# Side-chain preferences of a minibinder against UPF0102 protein H8F25_02595

A tryptophan on a helix, set among alanines and leucines, marks the binding site on UPF0102 protein H8F25_02595 from Cyanobacteriota. Several arginines accompany this nonpolar patch, and the site extends onto nearby loops and strands. The binder is a helical protein of 84 residues.

Target sequence: MRTAQQRQGDWAEQRALRLLRQRGWRLLDRQWRCRWGELDLVLRKGQRLLLVEVKARRPGACDGGGLAALRGEKRLRLARSWACWLAAHPDWQRSPVEMVAALVPLPPARLPVRWIRLEG

Starting binder sequence: MTKEELLAELDRERERAAAGDEASLRRISRLEGAFRRLAREYGASPSKVRNVIGLFDFARESKGPERNGFYAILKQFVAKVERQ

Predicted starting complex, target first:
Amino acid sequence: MRTAQQRQGDWAEQRALRLLRQRGWRLLDRQWRCRWGELDLVLRKGQRLLLVEVKARRPGACDGGGLAALRGEKRLRLARSWACWLAAHPDWQRSPVEMVAALVPLPPARLPVRWIRLEG
Amino acid sequence: MTKEELLAELDRERERAAAGDEASLRRISRLEGAFRRLAREYGASPSKVRNVIGLFDFARESKGPERNGFYAILKQFVAKVERQ
């Protein structure tokens, strides 16, 4: 039985994925797990890789309040999980990767998805 | 050590890890030291420096095939360090 929070996360992931597919990205992995964590979405477009962390946002949430946190410790945790993914997928080890967060507004909000680059 | 030389050495470490060679704490620490000097010369932001140092720490802690992944990521992070 899925919780409401799990359903909201799944919905947000699918919305982000749909938008990325419309822009030519193809999904390689979803909810990929290793001993250090989980990667929400890993996609490709030609030789380029995109790592997307999806955050469902409830109505009224502040858009800018958590930006610094998204750039800090989460980047290192993502980098650890990403290193594991690369070790498991050696053909991609030389490919450039961009890491982004997708802040996906949950219904009834109708705001667009906000995309935030996670530098390194 | 120049930025280009550091990137080349990181790629050599990635290749050693992919070949199954054991980690050398001495070589890893030498490369971290070179990065710290480069970061000072370039005026790199404290947050970028901390991120790269954290990745060197993860590379030291890793014993399995994920080490080549850490070196691959280190190259990408170091490549993005720009002068001021």
């Amino acid at each position: 039985m899925r919780t409401a929070q799990q359903r909201q996360g799944d919905w947000a992931e699918q919305r982000a994925l749909r938008l990325l597919r419309q822009r030519g990205w193809r999904l390689l992995d979803r909810q990929w797990r290793c001993r250090w964590g989980e990667l929400d979405l890993v996609l490709r477009k030609g030789q380029r890789l995109l790592l997307v962390e999806v955050k469902a946002r409830r109505p009224g949430a502040c858009d800018g309040g958590g930006l610094a946190a998204l750039r800090g410790e989460k980047r290192l945790r993502l980098a650890r999980s990403w290193a594991c993914w690369l070790a498991a997928h050696p053909d991609w080890q030389r490919s450039p990767v961009e890491m982004v967060a997708a802040l996906v507004p949950l219904p009834p909000a109708r705001l667009p998805v906000r995309w935030i680059r996670l530098e390194g | 050590m120049t930025k280009e030389e550091l990137l080349a050495e990181l790629d050599r470490e990635r290749e050693r890890a992919a070949a199954g060679d054991e980690a050398s704490l001495r070589r890893i620490s030498r490369l971290e030291g070179a990065f710290r000097r480069l970061a000072r010369e370039y005026g790199a932001s404290p947050s970028k420096v901390r991120n790269v140092i954290g990745l060197f720490d993860f590379a030291r802690e890793s014993k399995g095939p994920e080490r080549n992944g850490f070196y691959a990521i280190l190259k990408q992070f170091v490549a993005k360090v720009e002068r001021q």

All structures and binding effects described here are model predictions, not experimental findings. At the start, binder helix 4 lies against the target helix bearing W82, binder helix 3 meets target L76 and R80, and binder helix 1 approaches target R94. Each candidate carries one binder mutation and is compared with the parent sequence, the best design up to that point.

## F to Y at position 58

Binder F58, on helix 3, rests against target L76 and R80. In the computational screen, tyrosine here is predicted to leave binding about unchanged, and it is not adopted. Y58 keeps both contacts, suggesting that the ring does the work and the hydroxyl adds little. Elsewhere, binder D11 loses its salt bridge to target R94.

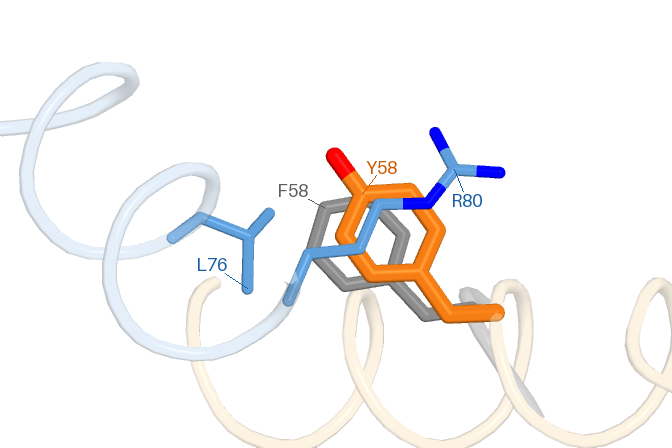
F to Y at position 58, with the old side chain in gray, the new one in orange, and target L76 and R80 in blue. These views use one predicted model apiece and draw its polar contacts as dashes; a bond that most other predictions lack is treated as absent in the text.

## E to R at position 61

Binder E61, on helix 3, forms a salt bridge with target R80. The sequence containing arginine instead is predicted to bind about as tightly as the parent sequence, which stays in place. R61 makes no lasting target contact, so the salt bridge appears dispensable, at least when another long, polar residue takes over.

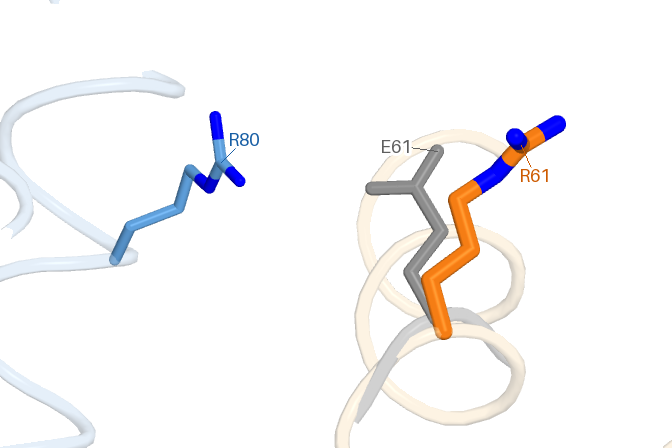
E to R at position 61, beside target R80.

## F to Q at position 70

Binder F70, on helix 4, lies against target R80 and A83. Predicted affinity for the glutamine variant goes down, and F70 is retained. The candidate cannot be placed reliably on the target, but a polar amide is plausibly a poor substitute for a ring covering alanine and the aliphatic stem of arginine.

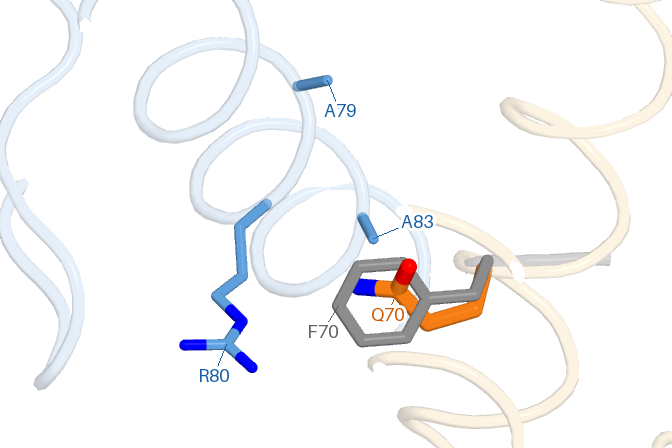
F to Q at position 70, with target A79, R80 and A83.

## E to P at position 61

This mutation puts proline in place of the binder glutamate that pairs with target R80. The expectation from modelling is that it weakens binding greatly, so it is set aside. No dependable bound arrangement emerges. Since arginine is tolerated without the salt bridge, the likelier cause is that proline, lacking a backbone amide hydrogen, disrupts helix 3.

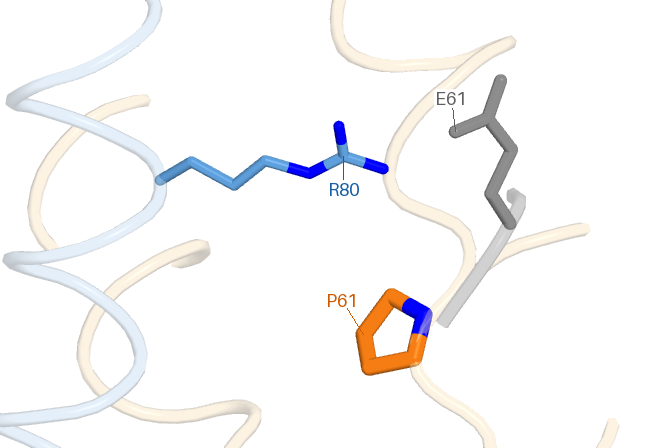
E to P at position 61, with the variant superimposed on the parent's pose beside target R80.

## R to I at position 14

Binder R14, on helix 1, sits near the like charge of target R94. With isoleucine in place, the binder appears to match the parent sequence in predicted affinity, and R14 stays. I14 only grazes target Q93, while binder P65 gains contact with target A87. Any repulsion between the arginines seems to cost little.

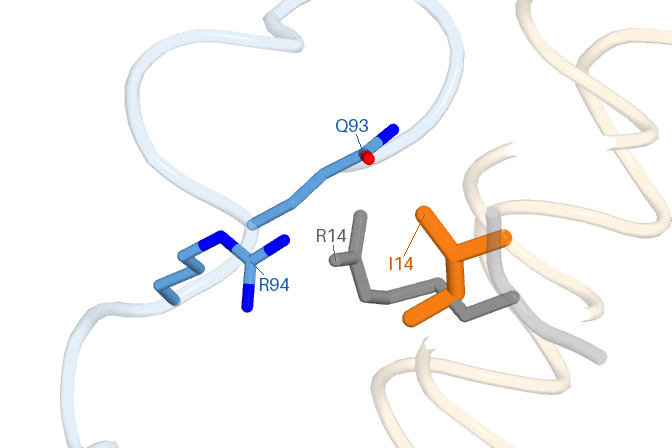
R to I at position 14, near target Q93 and R94.

## G to W at position 69

Binder G69, on helix 4, makes glancing contact with target A83 and L86. The screen predicts that tryptophan here weakens binding severely, and the glycine is kept. The candidate's placement is uncertain, but there is probably no room for an indole where the two helices pass so closely.

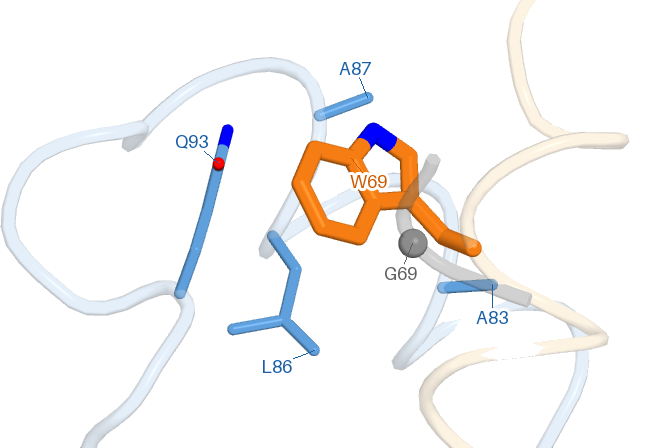
G to W at position 69, with target A83, L86, A87 and Q93.

## I to R at position 73

Binder I73, on helix 4, sits against target A79, W82, A83 and L86. The sequence containing arginine here is predicted to bind far more loosely and is dropped. Modelling gives no trustworthy complex. A long, charged side chain would likely crowd this nonpolar patch and shed water without finding a compensating partner.

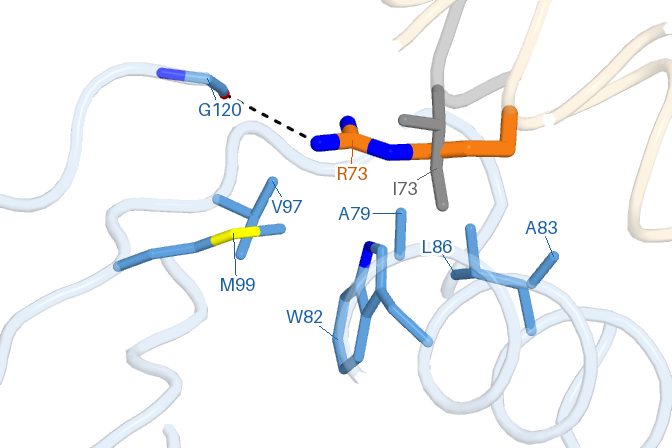
I to R at position 73, with target A79, W82, A83, L86, V97, M99 and G120.

## N to D at position 51

Binder N51, on helix 3, lightly brushes target G72, R75, L76, E119 and G120. Predicted affinity for the aspartate variant goes up sharply, and this candidate becomes the parent sequence. D51 forms a salt bridge with target R75. Because aspartate and asparagine are nearly the same size, the gain most likely comes from the new negative charge, which turns a loose approach into a defined pairing.

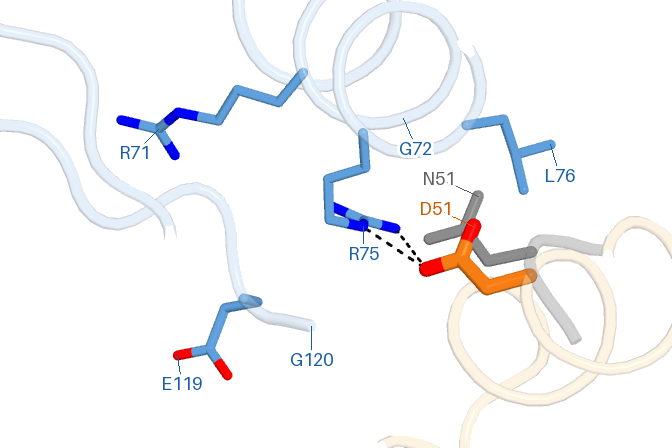
N to D at position 51, with target R71, G72, R75, L76, E119 and G120.

## E to F at position 61

In the new parent sequence, binder E61 still pairs with target R80. Phenylalanine here is expected to weaken binding markedly and is not kept. F61 finds no stable partner on the target. Neither does the tolerated arginine, so contacts do not explain the difference; perhaps this position needs a polar residue compatible with a helix.

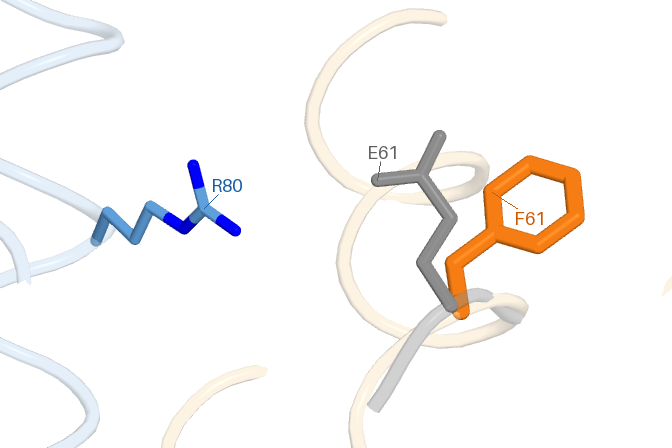
E to F at position 61, beside target R80.

## N to A at position 68

Binder N68, on helix 4, hydrogen-bonds to target Q93. With alanine in place, the binder is predicted to outbind the parent sequence, and the mutation is carried forward alongside D51.

A68 scarcely reaches target Q93, but binder Q76 now meets target V97 and binder K80 meets target E119. Target R94 loses both its salt bridge with binder D11 and its proximity to binder K75. Alanine may steady helix 4 and let it settle differently, outweighing the lost hydrogen bond.

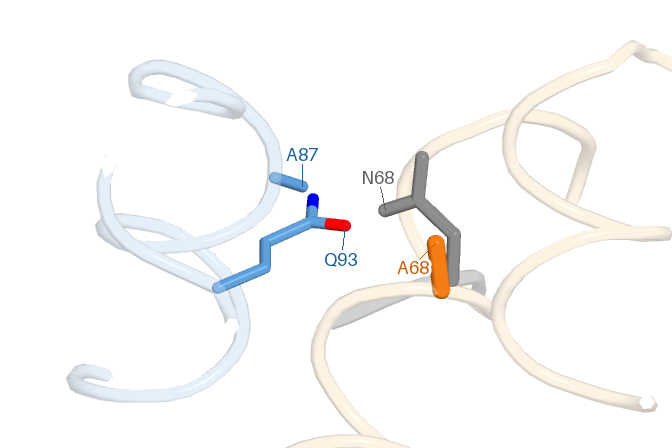
N to A at position 68, near target A87 and Q93.

## E to Q at position 66

Binder E66, on helix 4, forms a salt bridge with target R35 and leans on target C84. In the screen, glutamine is predicted to weaken binding substantially, so E66 remains. Q66 only skims target W36, C84 and A87, and binder K80 loses its contact with target E119. With shape nearly conserved, the missing charge is the probable cause.

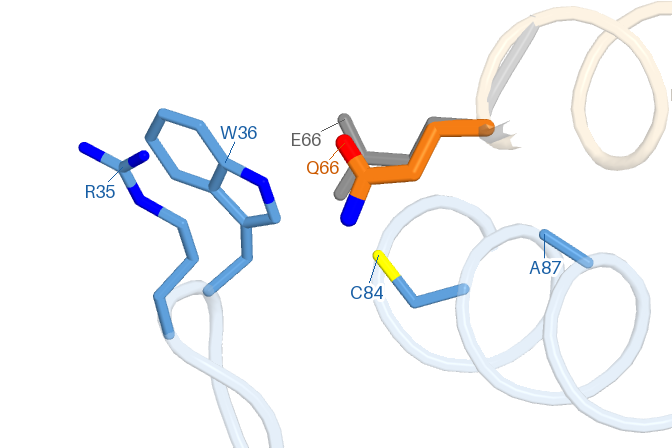
E to Q at position 66, with target R35, W36, C84 and A87.

## I to A at position 73

In the current parent sequence, binder I73 contacts target W82, A83 and L86. The sequence containing alanine here is predicted to bind much more tightly and becomes the parent sequence, retaining D51 and A68.

A73 rests on target A83 alone, yet its neighbours gain contacts. Binder A72 meets target L86, binder Q76 hydrogen-bonds to target W82, and binder L55 shifts from target L76 to A79. Isoleucine may have been propping the helices apart. A preference for a small side chain would also fit the arginine result.

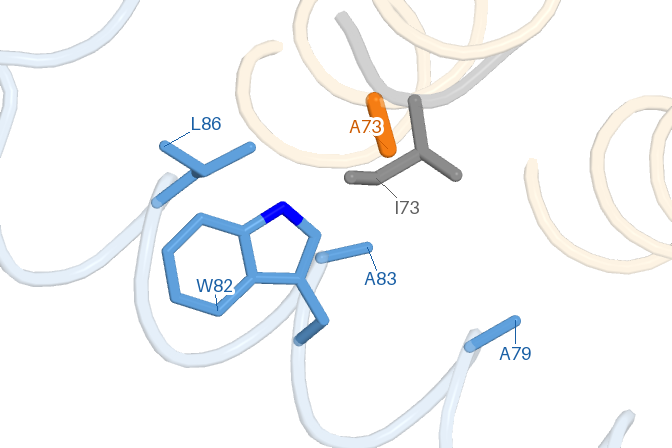
I to A at position 73, with target A79, W82, A83 and L86.

## L to F at position 55

Binder L55, on helix 3, now lies against target A79. Predicted affinity for the phenylalanine variant falls steeply, and leucine is kept. F55 still touches target A79, so the contacts alone offer no explanation. The larger, rigid ring may hinder close seating of the binder.

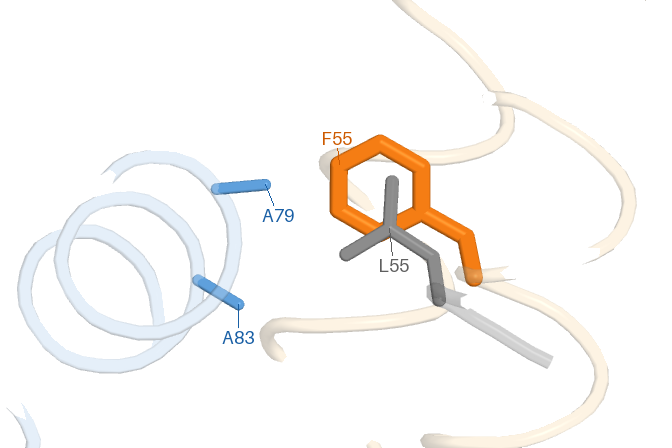
L to F at position 55, beside target A79 and A83.

## K to D at position 75

Binder K75, on helix 4, is again close to the positive charge of target R94 in this parent sequence. Aspartate is expected to leave binding essentially unchanged and is not adopted. D75 forms no persistent target contact. Reversing the charge thus yields no salt bridge, and the repulsion it removes is probably minor.

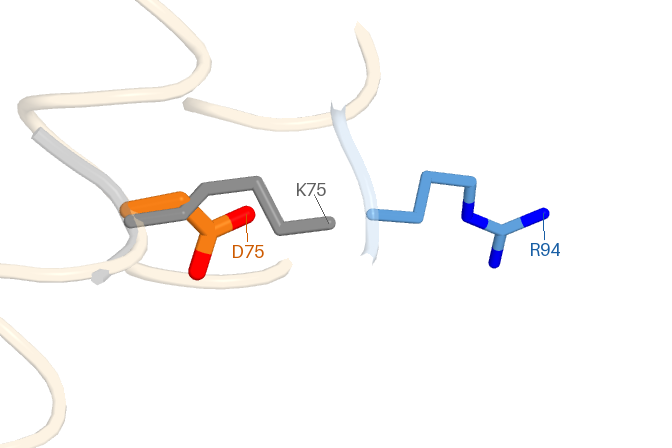
K to D at position 75, near target R94.

## R to K at position 14

Binder R14 now hydrogen-bonds to target Q93 and lies against both Q93 and the like-charged R94. With lysine in place, the binder is predicted to underperform the parent sequence, so arginine stays. K14 still touches target Q93 but loses the hydrogen bond and the packing against R94. It remains near that arginine, plausibly keeping the repulsion with less to offset it.

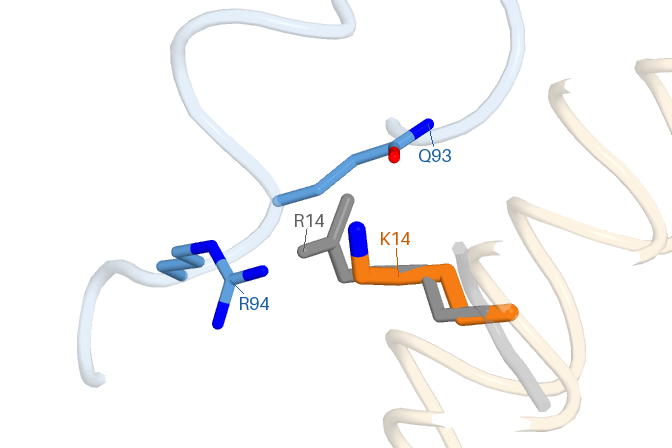
R to K at position 14, with target Q93 and R94.

## R to M at position 14

Here methionine replaces the same binder arginine, with its contacts to target Q93 and R94. The screen predicts little change in binding, and the parent sequence stands. M14 lies against both residues without the hydrogen bond or the positive charge. These losses may cancel, consistent with the neutral result for isoleucine in an earlier background.

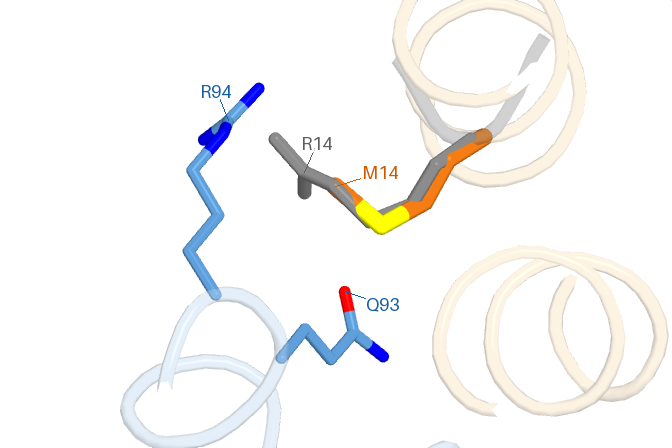
R to M at position 14, with target Q93 and R94.

## A to Q at position 72

Binder A72, on helix 4, nestles against target L86 and Q93. The sequence containing glutamine here is predicted to bind far more loosely, and alanine is retained. No reliable binding geometry is obtained, but a longer, polar side chain probably cannot fit the space occupied by the methyl group.

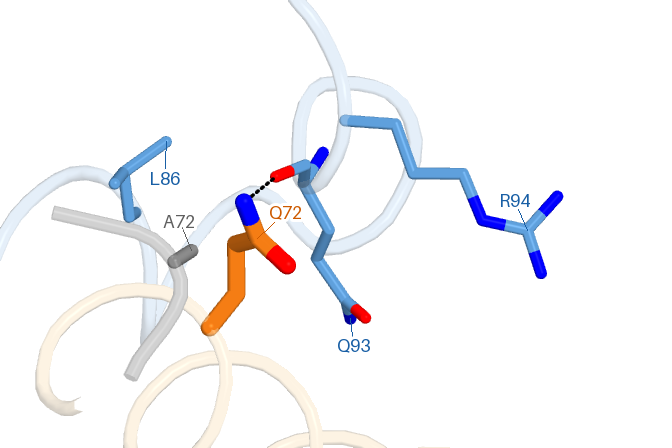
A to Q at position 72, with target L86, Q93 and R94.

## The resulting design and the target's preferences

The best design combines N to D at position 51, N to A at position 68 and I to A at position 73. It is predicted to bind far better than the starting sequence, and its interface is modelled with confidence.

Final binder sequence: MTKEELLAELDRERERAAAGDEASLRRISRLEGAFRRLAREYGASPSKVRDVIGLFDFARESKGPERAGFYAALKQFVAKVERQ

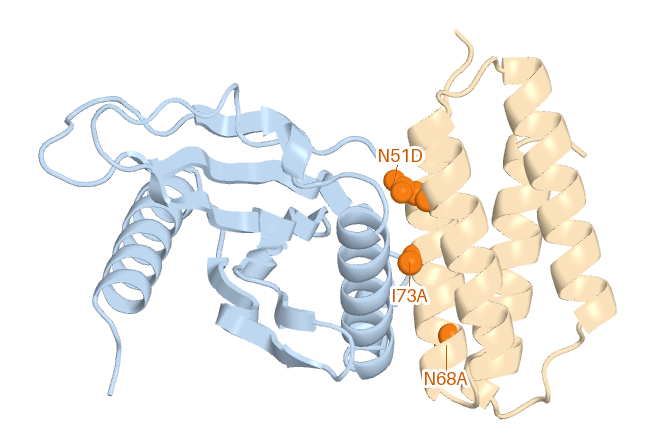
The whole final complex, with the target in pale blue, the binder in pale orange, and side chains that differ from the start as orange spheres.

The predictions favor acidic side chains at binder positions 51 and 66, paired with target R75 and R35; the corresponding amides fare much worse. Other target arginines are less demanding. Opposite R80, binder position 61 accepts glutamate or arginine, though not proline or phenylalanine. Near R94, binder position 75 accepts either charge, and position 14 tolerates isoleucine or methionine in place of arginine but fares worse with lysine.

Against the target's nonpolar helical face, the predictions favor small residues on binder helix 4: alanine at positions 68, 72 and 73, and glycine at 69. Larger nonpolar binder residues flank them, with phenylalanine at 70, phenylalanine or tyrosine at 58, and leucine at 55. Binder Q76, F77 and K80 extend the modelled interface to the target strand spanning V97 to M99, although no candidate tests them.

The main changes to avoid are added bulk at binder positions 55, 69, 72 and 73, loss of negative charge at 51 or 66, and a polar substitute for the ring at 70. Overall, the predictions favor a closely seated helix with small side chains, bordered by aromatic packing and held by well-placed salt bridges.